# Fitting an antibody Fv to a nuclear transport factor 2 family protein

The binder covers a surface where helices meet acidic loops on a nuclear transport factor 2 family protein from *Burkholderia multivorans*. Heavy-chain CDR3 reaches between the first helix and the neighboring loops, while the light chain spreads over an adjacent helical patch.

Target sequence: MSAAMQRLIDKDQIRDVMLRYARGVDRRDWECVRSAFFEDCHDDHADFKGTRDAFIAWVRERHDAPSLLTSTHFLGNCLVEFASDSVAAVETYFVARLELAPQASEHRSMLDAKHADSTHNSRVQVFGRYVDRFEDHCAPRQTT

Starting heavy-chain and light-chain variable domains: VH: EVQLVESGGGLVKPGGSLKLSCTASGFTVSDYRMSWVRQTPEKRLEWVAFIKDGSSSTYYPDTVKGRFTISRDNAENTLYLQMSSLKSEDTAIYYCARRGLFGRYYWGLGTTLTVSS VL: DIQMTQSPSSLSASLGGRVTITCKASQDLYYHLAWYQHKPGKGPRLLIHYTSTLQPGIPSRFSGSGSGRDYSFSISNLEPEDVATYYCLQHEKGYSFGAGTKLELK

Co-folded model of the target and the binder:
């Protein structure tokens, strides 16, 4: 297996990781979300879960909010740049479409007053990108 | 191609010391996360030391902390495991391993340490 | 800290047959489970990562499955080169290997 072929396969697997993350979040399948990250960073005690677990908890809190009815993440542009055979920088663009409950006050700042009407659900699109460093580790980092 | 060759194993009495070496070829040791992993007579595989790429940050499980030291010599492209205060439970085959993506490890052939009186 | 119970410890099977090896973890692994092949005089070889994903160049007669705490590895259409010791490895929390399964041909 050539190094070039291995990198092509690793790119494909990196993209699958991002897709499993998006699927897990959209389905509120937190086992699936956790499966998209490696928790084998050996820092002070080999068993450190702080960054991954904190990130998952943060995302879960947002997606468990009663006012958020559904979310759908579409992943697009995905640039993978290898620094070595064990380290890649990854930038993934996304669009997320959210369906929000009609009278949720926490969502009024994202909607005009018409969409926050008491009788109909509202839909919001969020554009962003994830910036990640793949080295057997880590929660994606969202910029924006 | 990529090779990892461990050496320095042998028979040591309890309380003794021994230094293992792992010579790398086909890559630069300092560019990669490197580990020592041991296989005990009970067939358990245990990591015993870890060193981060590009730094001197090291990590150990409690069972060996204070007794084992991982290091590298970039000029010789060699990883070391310095072991002291050896106990009979340290008897094992010791592998050096290079970390890759997705749980992939590139392993050496192993070197055997026996701690016996 | 995660204990891995691998079964069986040894296994004897016929050429062309199928074998299955299991690993049970003391905690959920979230699919962070790999399978390694180890032959004397060689370093361990990664066969499968993420429970079921074959490494490039590994024949499709090798397969893995599982979830939660229970994982399985199978070899179908056994060949002579499959004689080896097989290990599961969890990497959800540190690293823990199973005790190994020695495969022999009848």

Numbering is sequential along each chain and follows no antibody scheme. All structures and outcomes here come from computation, with nothing measured in the lab. Each design is built on, and compared with, the best so far: the incumbent.

## 1. Heavy-chain Y59F and G100Y

Following these substitutions, the complex is predicted to be less stable. Without its hydroxyl, Phe59 still lies against target His42 and Asp44 but loses Asp43. Tyr100 rests on target Asp85, whereas the glycine only grazed Ser86 and Asp136, and heavy-chain Arg104 leaves target Gln6. Either substitution could be responsible, and neither is kept.

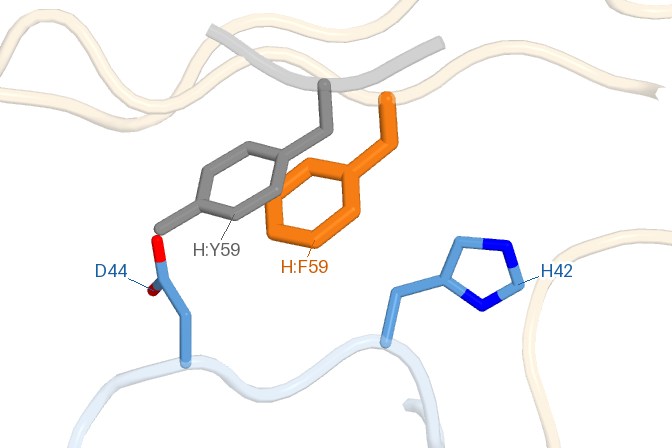
Heavy-chain Y59F near target His42 and Asp44, with the old side chain gray, the new one orange and target residues blue. Here and below, any dashes link polar atoms that lie close in one sampled model; some don't hold up in repeat predictions, and the text doesn't count them.

## 2. Heavy-chain F102Y and light-chain H32Y

Together these greatly decrease the binder's predicted affinity. In the incumbent, Phe102 nestles against target Asp10, Gln13, Ile14 and Phe38, and His32 hydrogen-bonds to the backbone of Ser35 and Phe37. The variant has no reliable pose, so crowding by the larger tyrosines is only a guess.

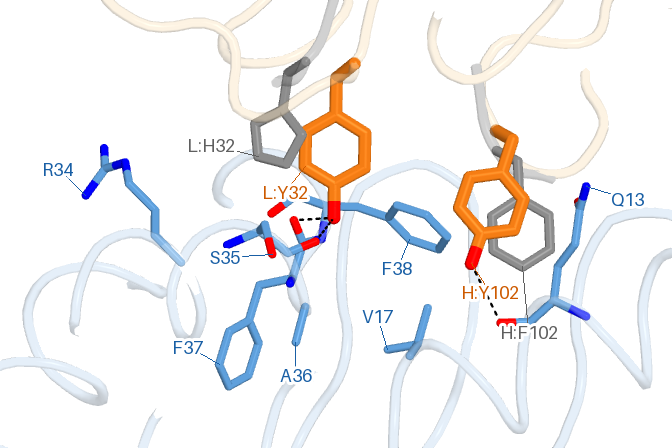
Heavy-chain F102Y and light-chain H32Y, with target Gln13, Val17, Ser35, Phe37 and Phe38.

## 3. Heavy-chain G100R and light-chain G94H

This pair is computed to be favorable for binding. Both new side chains make only glancing contact, Arg100 with target Gln6, Asp85 and Ser86, and His94 with His42 and Asp43. Nearby, heavy-chain Arg98 gains a salt bridge to Asp85, Tyr32 reaches Ser84, and Leu101 trades Asp10 for Phe82. Replacing the glycines may settle the loops indirectly. Both substitutions enter the incumbent.

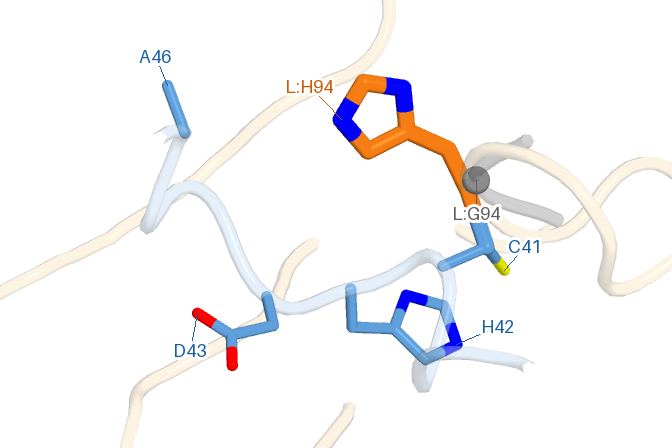
Light-chain G94H beside target Cys41, His42 and Asp43.

## 4. Heavy-chain R100H and R104H

In predicted binding, this variant is impaired. His100 lies against target Asp85 and hydrogen-bonds to its backbone, but His104 keeps neither the arginine's salt bridge to Asp10 nor its contact with Gln6. Heavy-chain Leu101 also lets go of Phe82 and Asp85. Short, mostly neutral histidines probably suit this acidic surface less well than arginines.

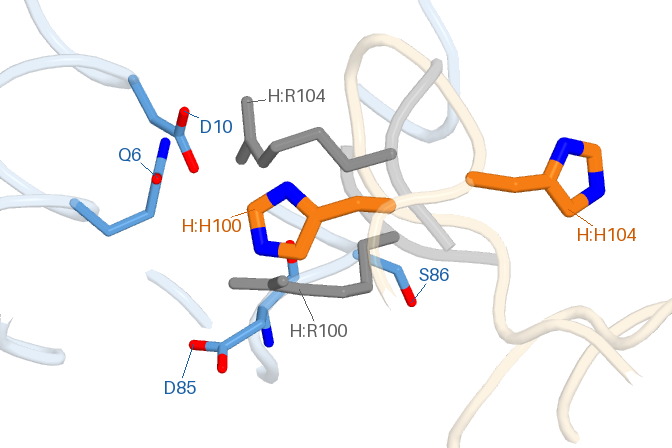
Heavy-chain R100H and R104H, with target Gln6, Asp10, Asp85 and Ser86.

## 5. Heavy-chain Y32S and light-chain H32Q

When these are introduced into the incumbent, predicted binding holds about steady. Heavy-chain Ser32 replaces the ring's contacts on target Ser84 and Ser86 with a hydrogen bond to Asp85. Light-chain Gln32 preserves the bond to the Ser35 backbone but loses Phe38. The pose differs, so this tolerance may belong to another arrangement. The incumbent stays.

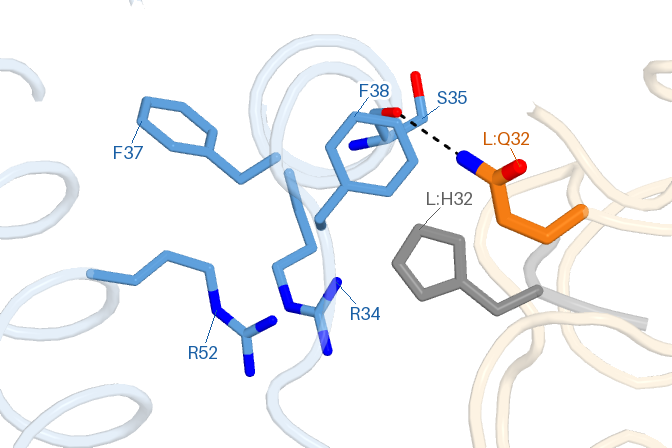
Light-chain H32Q near target Ser35, Phe37 and Phe38.

## 6. Light-chain Y30G and Q90L

The calculations indicate that these substitutions strongly disfavor complex formation, and no dependable pose emerges. Glycine removes the ring that lay across target Glu31 and Arg34. Gln90 had no consistent target contact, although leucine there could disturb light-chain CDR3 from within.

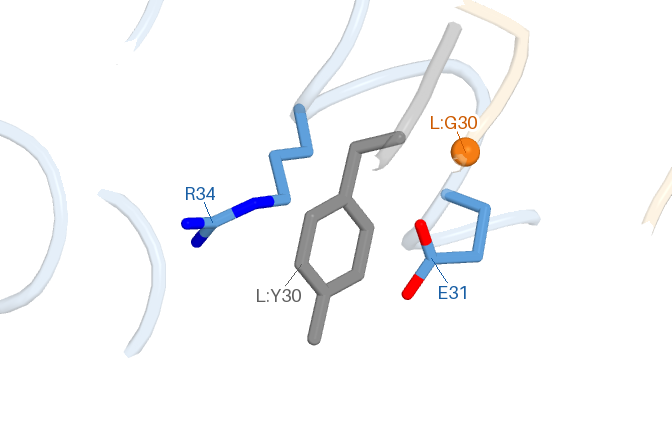
Light-chain Y30G beside target Glu31 and Arg34.

## 7. Heavy-chain S57K and light-chain K93R

With this pair, the modelled complex is less stable. Neither original residue touched the target consistently, and both replacements form salt bridges, Lys57 to Asp44 and Arg93 to Glu39. However, the pose shifts, and heavy-chain Arg104 exchanges target Gln6 for Gln13. The new charge pairs may come at the expense of the overall fit.

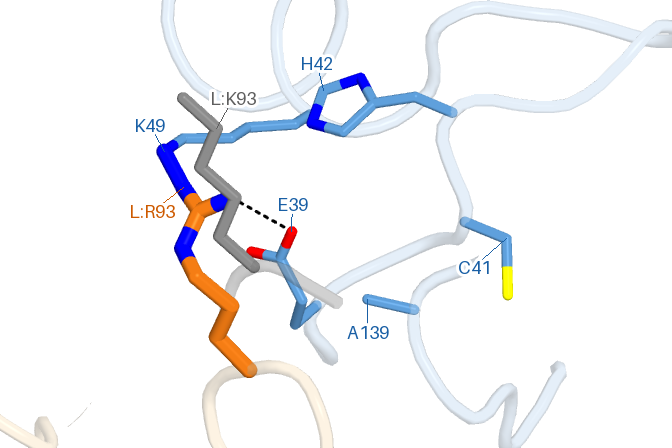
Light-chain K93R with target Glu39, His42 and Lys49.

## 8. Heavy-chain R33Y

This substitution lowers the binder's predicted affinity. Arg33 formed salt bridges with target Glu135 and Asp136, whereas tyrosine merely rests against His42 and Asp136. Heavy-chain Tyr32 also loses Ser84, and Arg104 again swaps Gln6 for Gln13. As the only substitution, it gives good reason to infer that this acidic loop prefers a positive partner to an aromatic one.

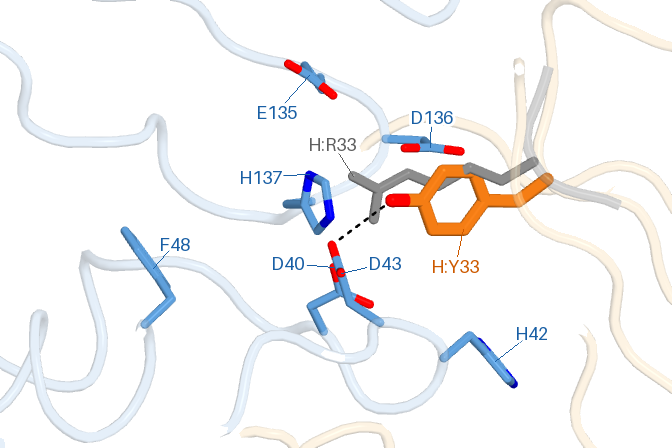
Heavy-chain R33Y near target His42, Glu135 and Asp136.

## 9. Heavy-chain S57D and light-chain H94G

The prediction for this pair is unfavorable. Asp57, like the serine, makes no lasting target contact, and the restored Gly94 brushes Asp40 instead of His42 and Asp43. The pose moves, with heavy-chain Leu101 losing target Phe82 and Asp85, and Tyr32 losing Ser86. His94 may help position the binder, though the added negative charge could also matter.

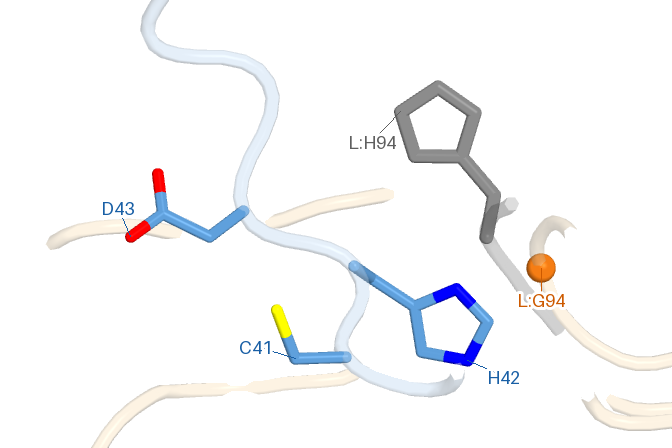
Light-chain H94G beside target Cys41, His42 and Asp43.

## 10. Heavy-chain F102Y and light-chain Y30K

As for predicted binding, this variant is severely impaired, with no trustworthy pose. Tyrosine adds a hydroxyl to the ring seated on target Asp10, Gln13 and Ile14, while lysine replaces the ring on Glu31 and Arg34. F102Y has now fared badly with different partners, which casts suspicion on it, but so has replacing Tyr30.

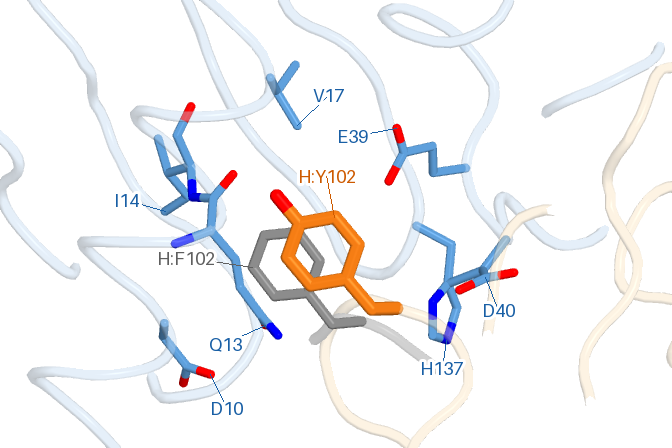
Heavy-chain F102Y among target Asp10, Gln13, Ile14 and Val17.

## 11. Heavy-chain R98S and light-chain T53I

When these enter the incumbent, predicted binding improves. Ser98 gives up the salt bridge to target Asp85, and heavy-chain Tyr106 loses its hydrogen bond there, but Arg100 now settles against that aspartate. Heavy-chain Leu101 regains Asp10, and light-chain Pro56 regains Met1. Ile53 grazes Gln13, where threonine had no regular contact. Relief of crowding around Asp85 is plausible, though the credit cannot be divided. Both substitutions are carried forward.

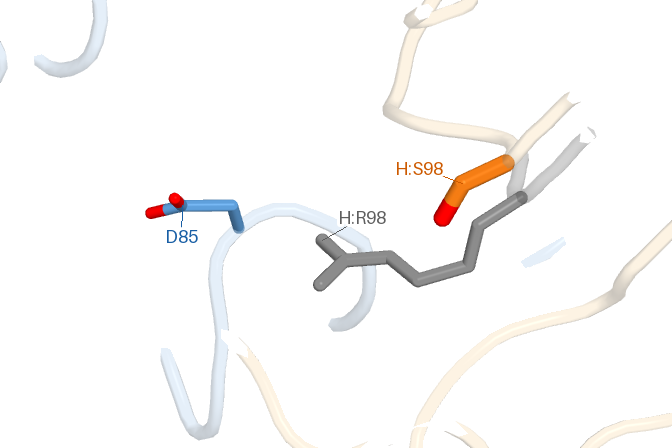
Heavy-chain R98S near target Asp85.

## 12. Heavy-chain F102S and light-chain Y31M

By calculation, these substitutions heavily disfavor complex formation. Ser102 hydrogen-bonds to target Gln13 but gives up the ring's packing against Asp10, Gln13 and Ile14. Met31 scarcely reaches Ser35, on which the tyrosine rested. New contacts from heavy-chain Leu101 to Phe134 and light-chain His49 to Glu39 apparently cannot make up for the lost aromatic surface.

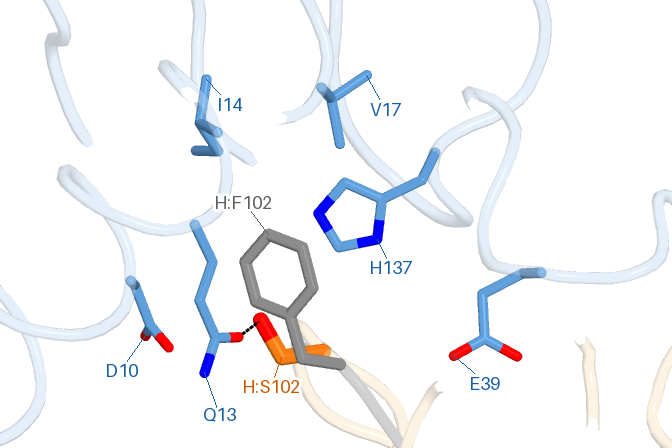
Heavy-chain F102S with target Asp10, Gln13 and Ile14.

## 13. Heavy-chain R104L and light-chain H49I

After these substitutions, the complex is predicted to be far less stable and has no convincing pose. Leucine cannot replace the arginine's salt bridge to target Asp10, while isoleucine removes a framework histidine that only skimmed Gln13. As in design 4, losing the charge at 104 is a likely contributor, although it is never tested alone.

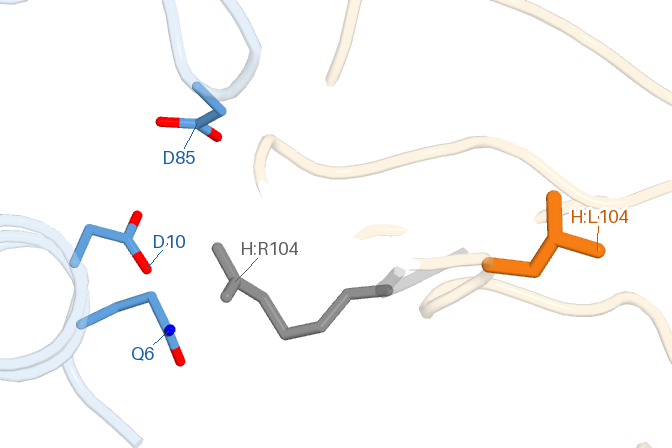
Heavy-chain R104L near target Gln6, Asp10 and Asp85.

## 14. Heavy-chain G103L

This single substitution raises the binder's predicted affinity. Glycine had no persistent contact, and leucine only just reaches target Phe38. Elsewhere in the heavy chain, Arg100 gains a salt bridge to Asp85 and Asp53 gains one to Arg133, while Arg99 loses its bridge to Asp40 and leans on Asp136. Light-chain His91 leaves Glu39. Leucine may act mainly by restricting the loop's shape. It joins the incumbent.

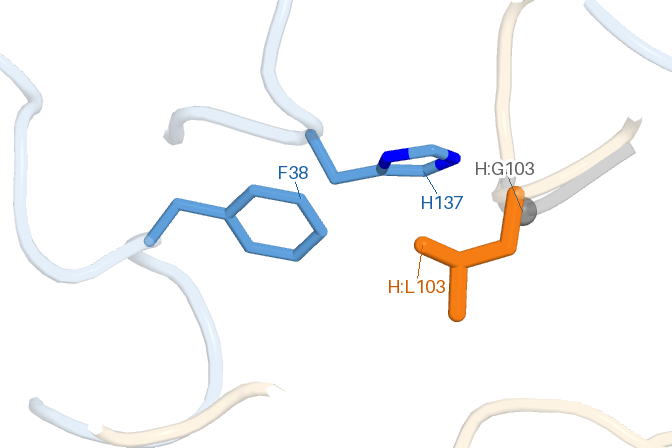
Heavy-chain G103L beside target Phe38 and His137.

## 15. Heavy-chain L101N and light-chain Y50E

This pair is computed to be highly unfavorable, and the binder cannot be placed with confidence. Leu101 lay against target Asp10, Phe82, Asp85 and Ser86, with a backbone hydrogen bond to Asp85. Tyr50 both covered and hydrogen-bonded to Arg20 and Ser35. Asparagine is less hydrophobic, and glutamate, though complementary to Arg20, lacks the ring, so either could be costly.

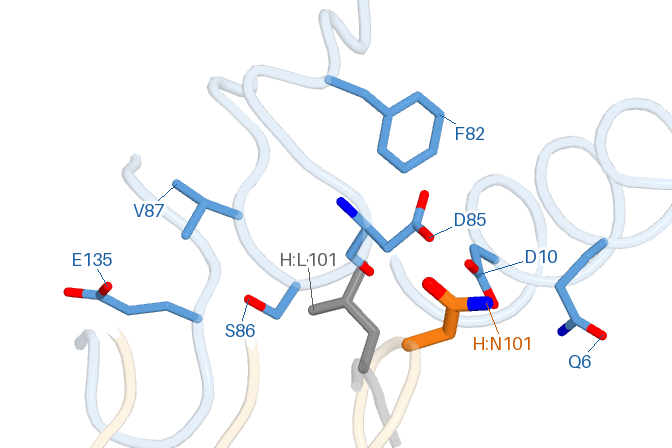
Heavy-chain L101N among target Asp10, Phe82, Asp85 and Ser86.

## 16. Heavy-chain D53S and S57D

Predicted binding for this variant is essentially unchanged. Ser53 gives up the salt bridge to target Arg133 but replaces an unfavorable approach to Glu135 with a hydrogen bond, and these effects may cancel. Heavy-chain Arg99 loses its packing on Asp136. Asp57 again has no stable contact, and its tolerance here hints that H94G caused the loss in design 9. The incumbent stays.

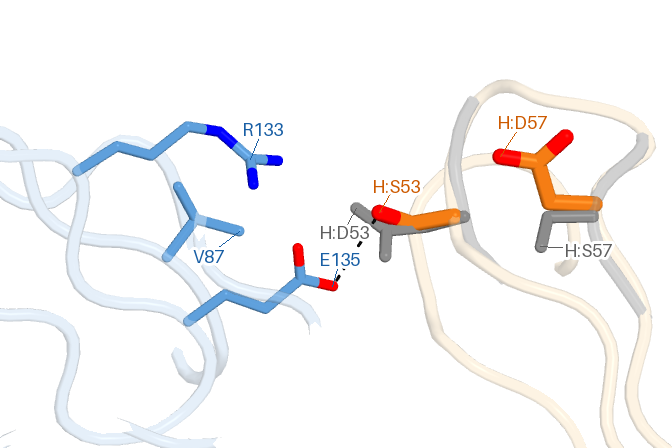
Heavy-chain D53S and S57D, with target Val87, Arg133 and Glu135.

## What this target wants from a binder

The best overall is design 14, carrying heavy-chain R98S, G100R and G103L and light-chain T53I and G94H. Its predicted binding is far better than the starting design's, although the modelled interface is only moderately confident.

Final sequences: VH: EVQLVESGGGLVKPGGSLKLSCTASGFTVSDYRMSWVRQTPEKRLEWVAFIKDGSSSTYYPDTVKGRFTISRDNAENTLYLQMSSLKSEDTAIYYCASRRLFLRYYWGLGTTLTVSS VL: DIQMTQSPSSLSASLGGRVTITCKASQDLYYHLAWYQHKPGKGPRLLIHYTSILQPGIPSRFSGSGSGRDYSFSISNLEPEDVATYYCLQHEKHYSFGAGTKLELK

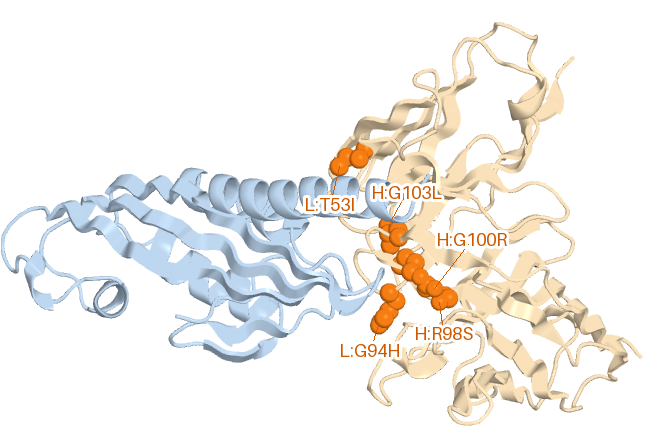
The whole final complex, with the target pale blue, the binder pale orange and side chains that differ from the start as orange spheres.

The predictions favor a hydrophobic heavy-chain CDR3 tip surrounded by positive charge. Leu101 lies against target Phe82, Phe102 against Gln13 and Ile14, and Leu103 near Phe38. Around them, heavy-chain Arg104 pairs with Asp10, Arg100 with Asp85, Arg99 with Asp136, and Arg33 with Asp40 and Asp136.

On the light chain, they favor keeping Tyr30, Tyr31 and Tyr50 over the target's Arg20, Glu31, Arg34 and Ser35, with a hydrogen-bonding side chain such as histidine at 32 facing the Ser35 backbone. Light-chain His94 also seems worth retaining.

They disfavor polar replacements at heavy-chain 101 and 102, removing the charge at heavy-chain 33 or 104, and stripping away the light-chain rings. Only R33Y and G103L were tested alone, so the other preferences are less certain. Extra salt bridges are no guarantee: design 7 adds them and is predicted to bind worse, while design 11 gives one up and is predicted to bind better.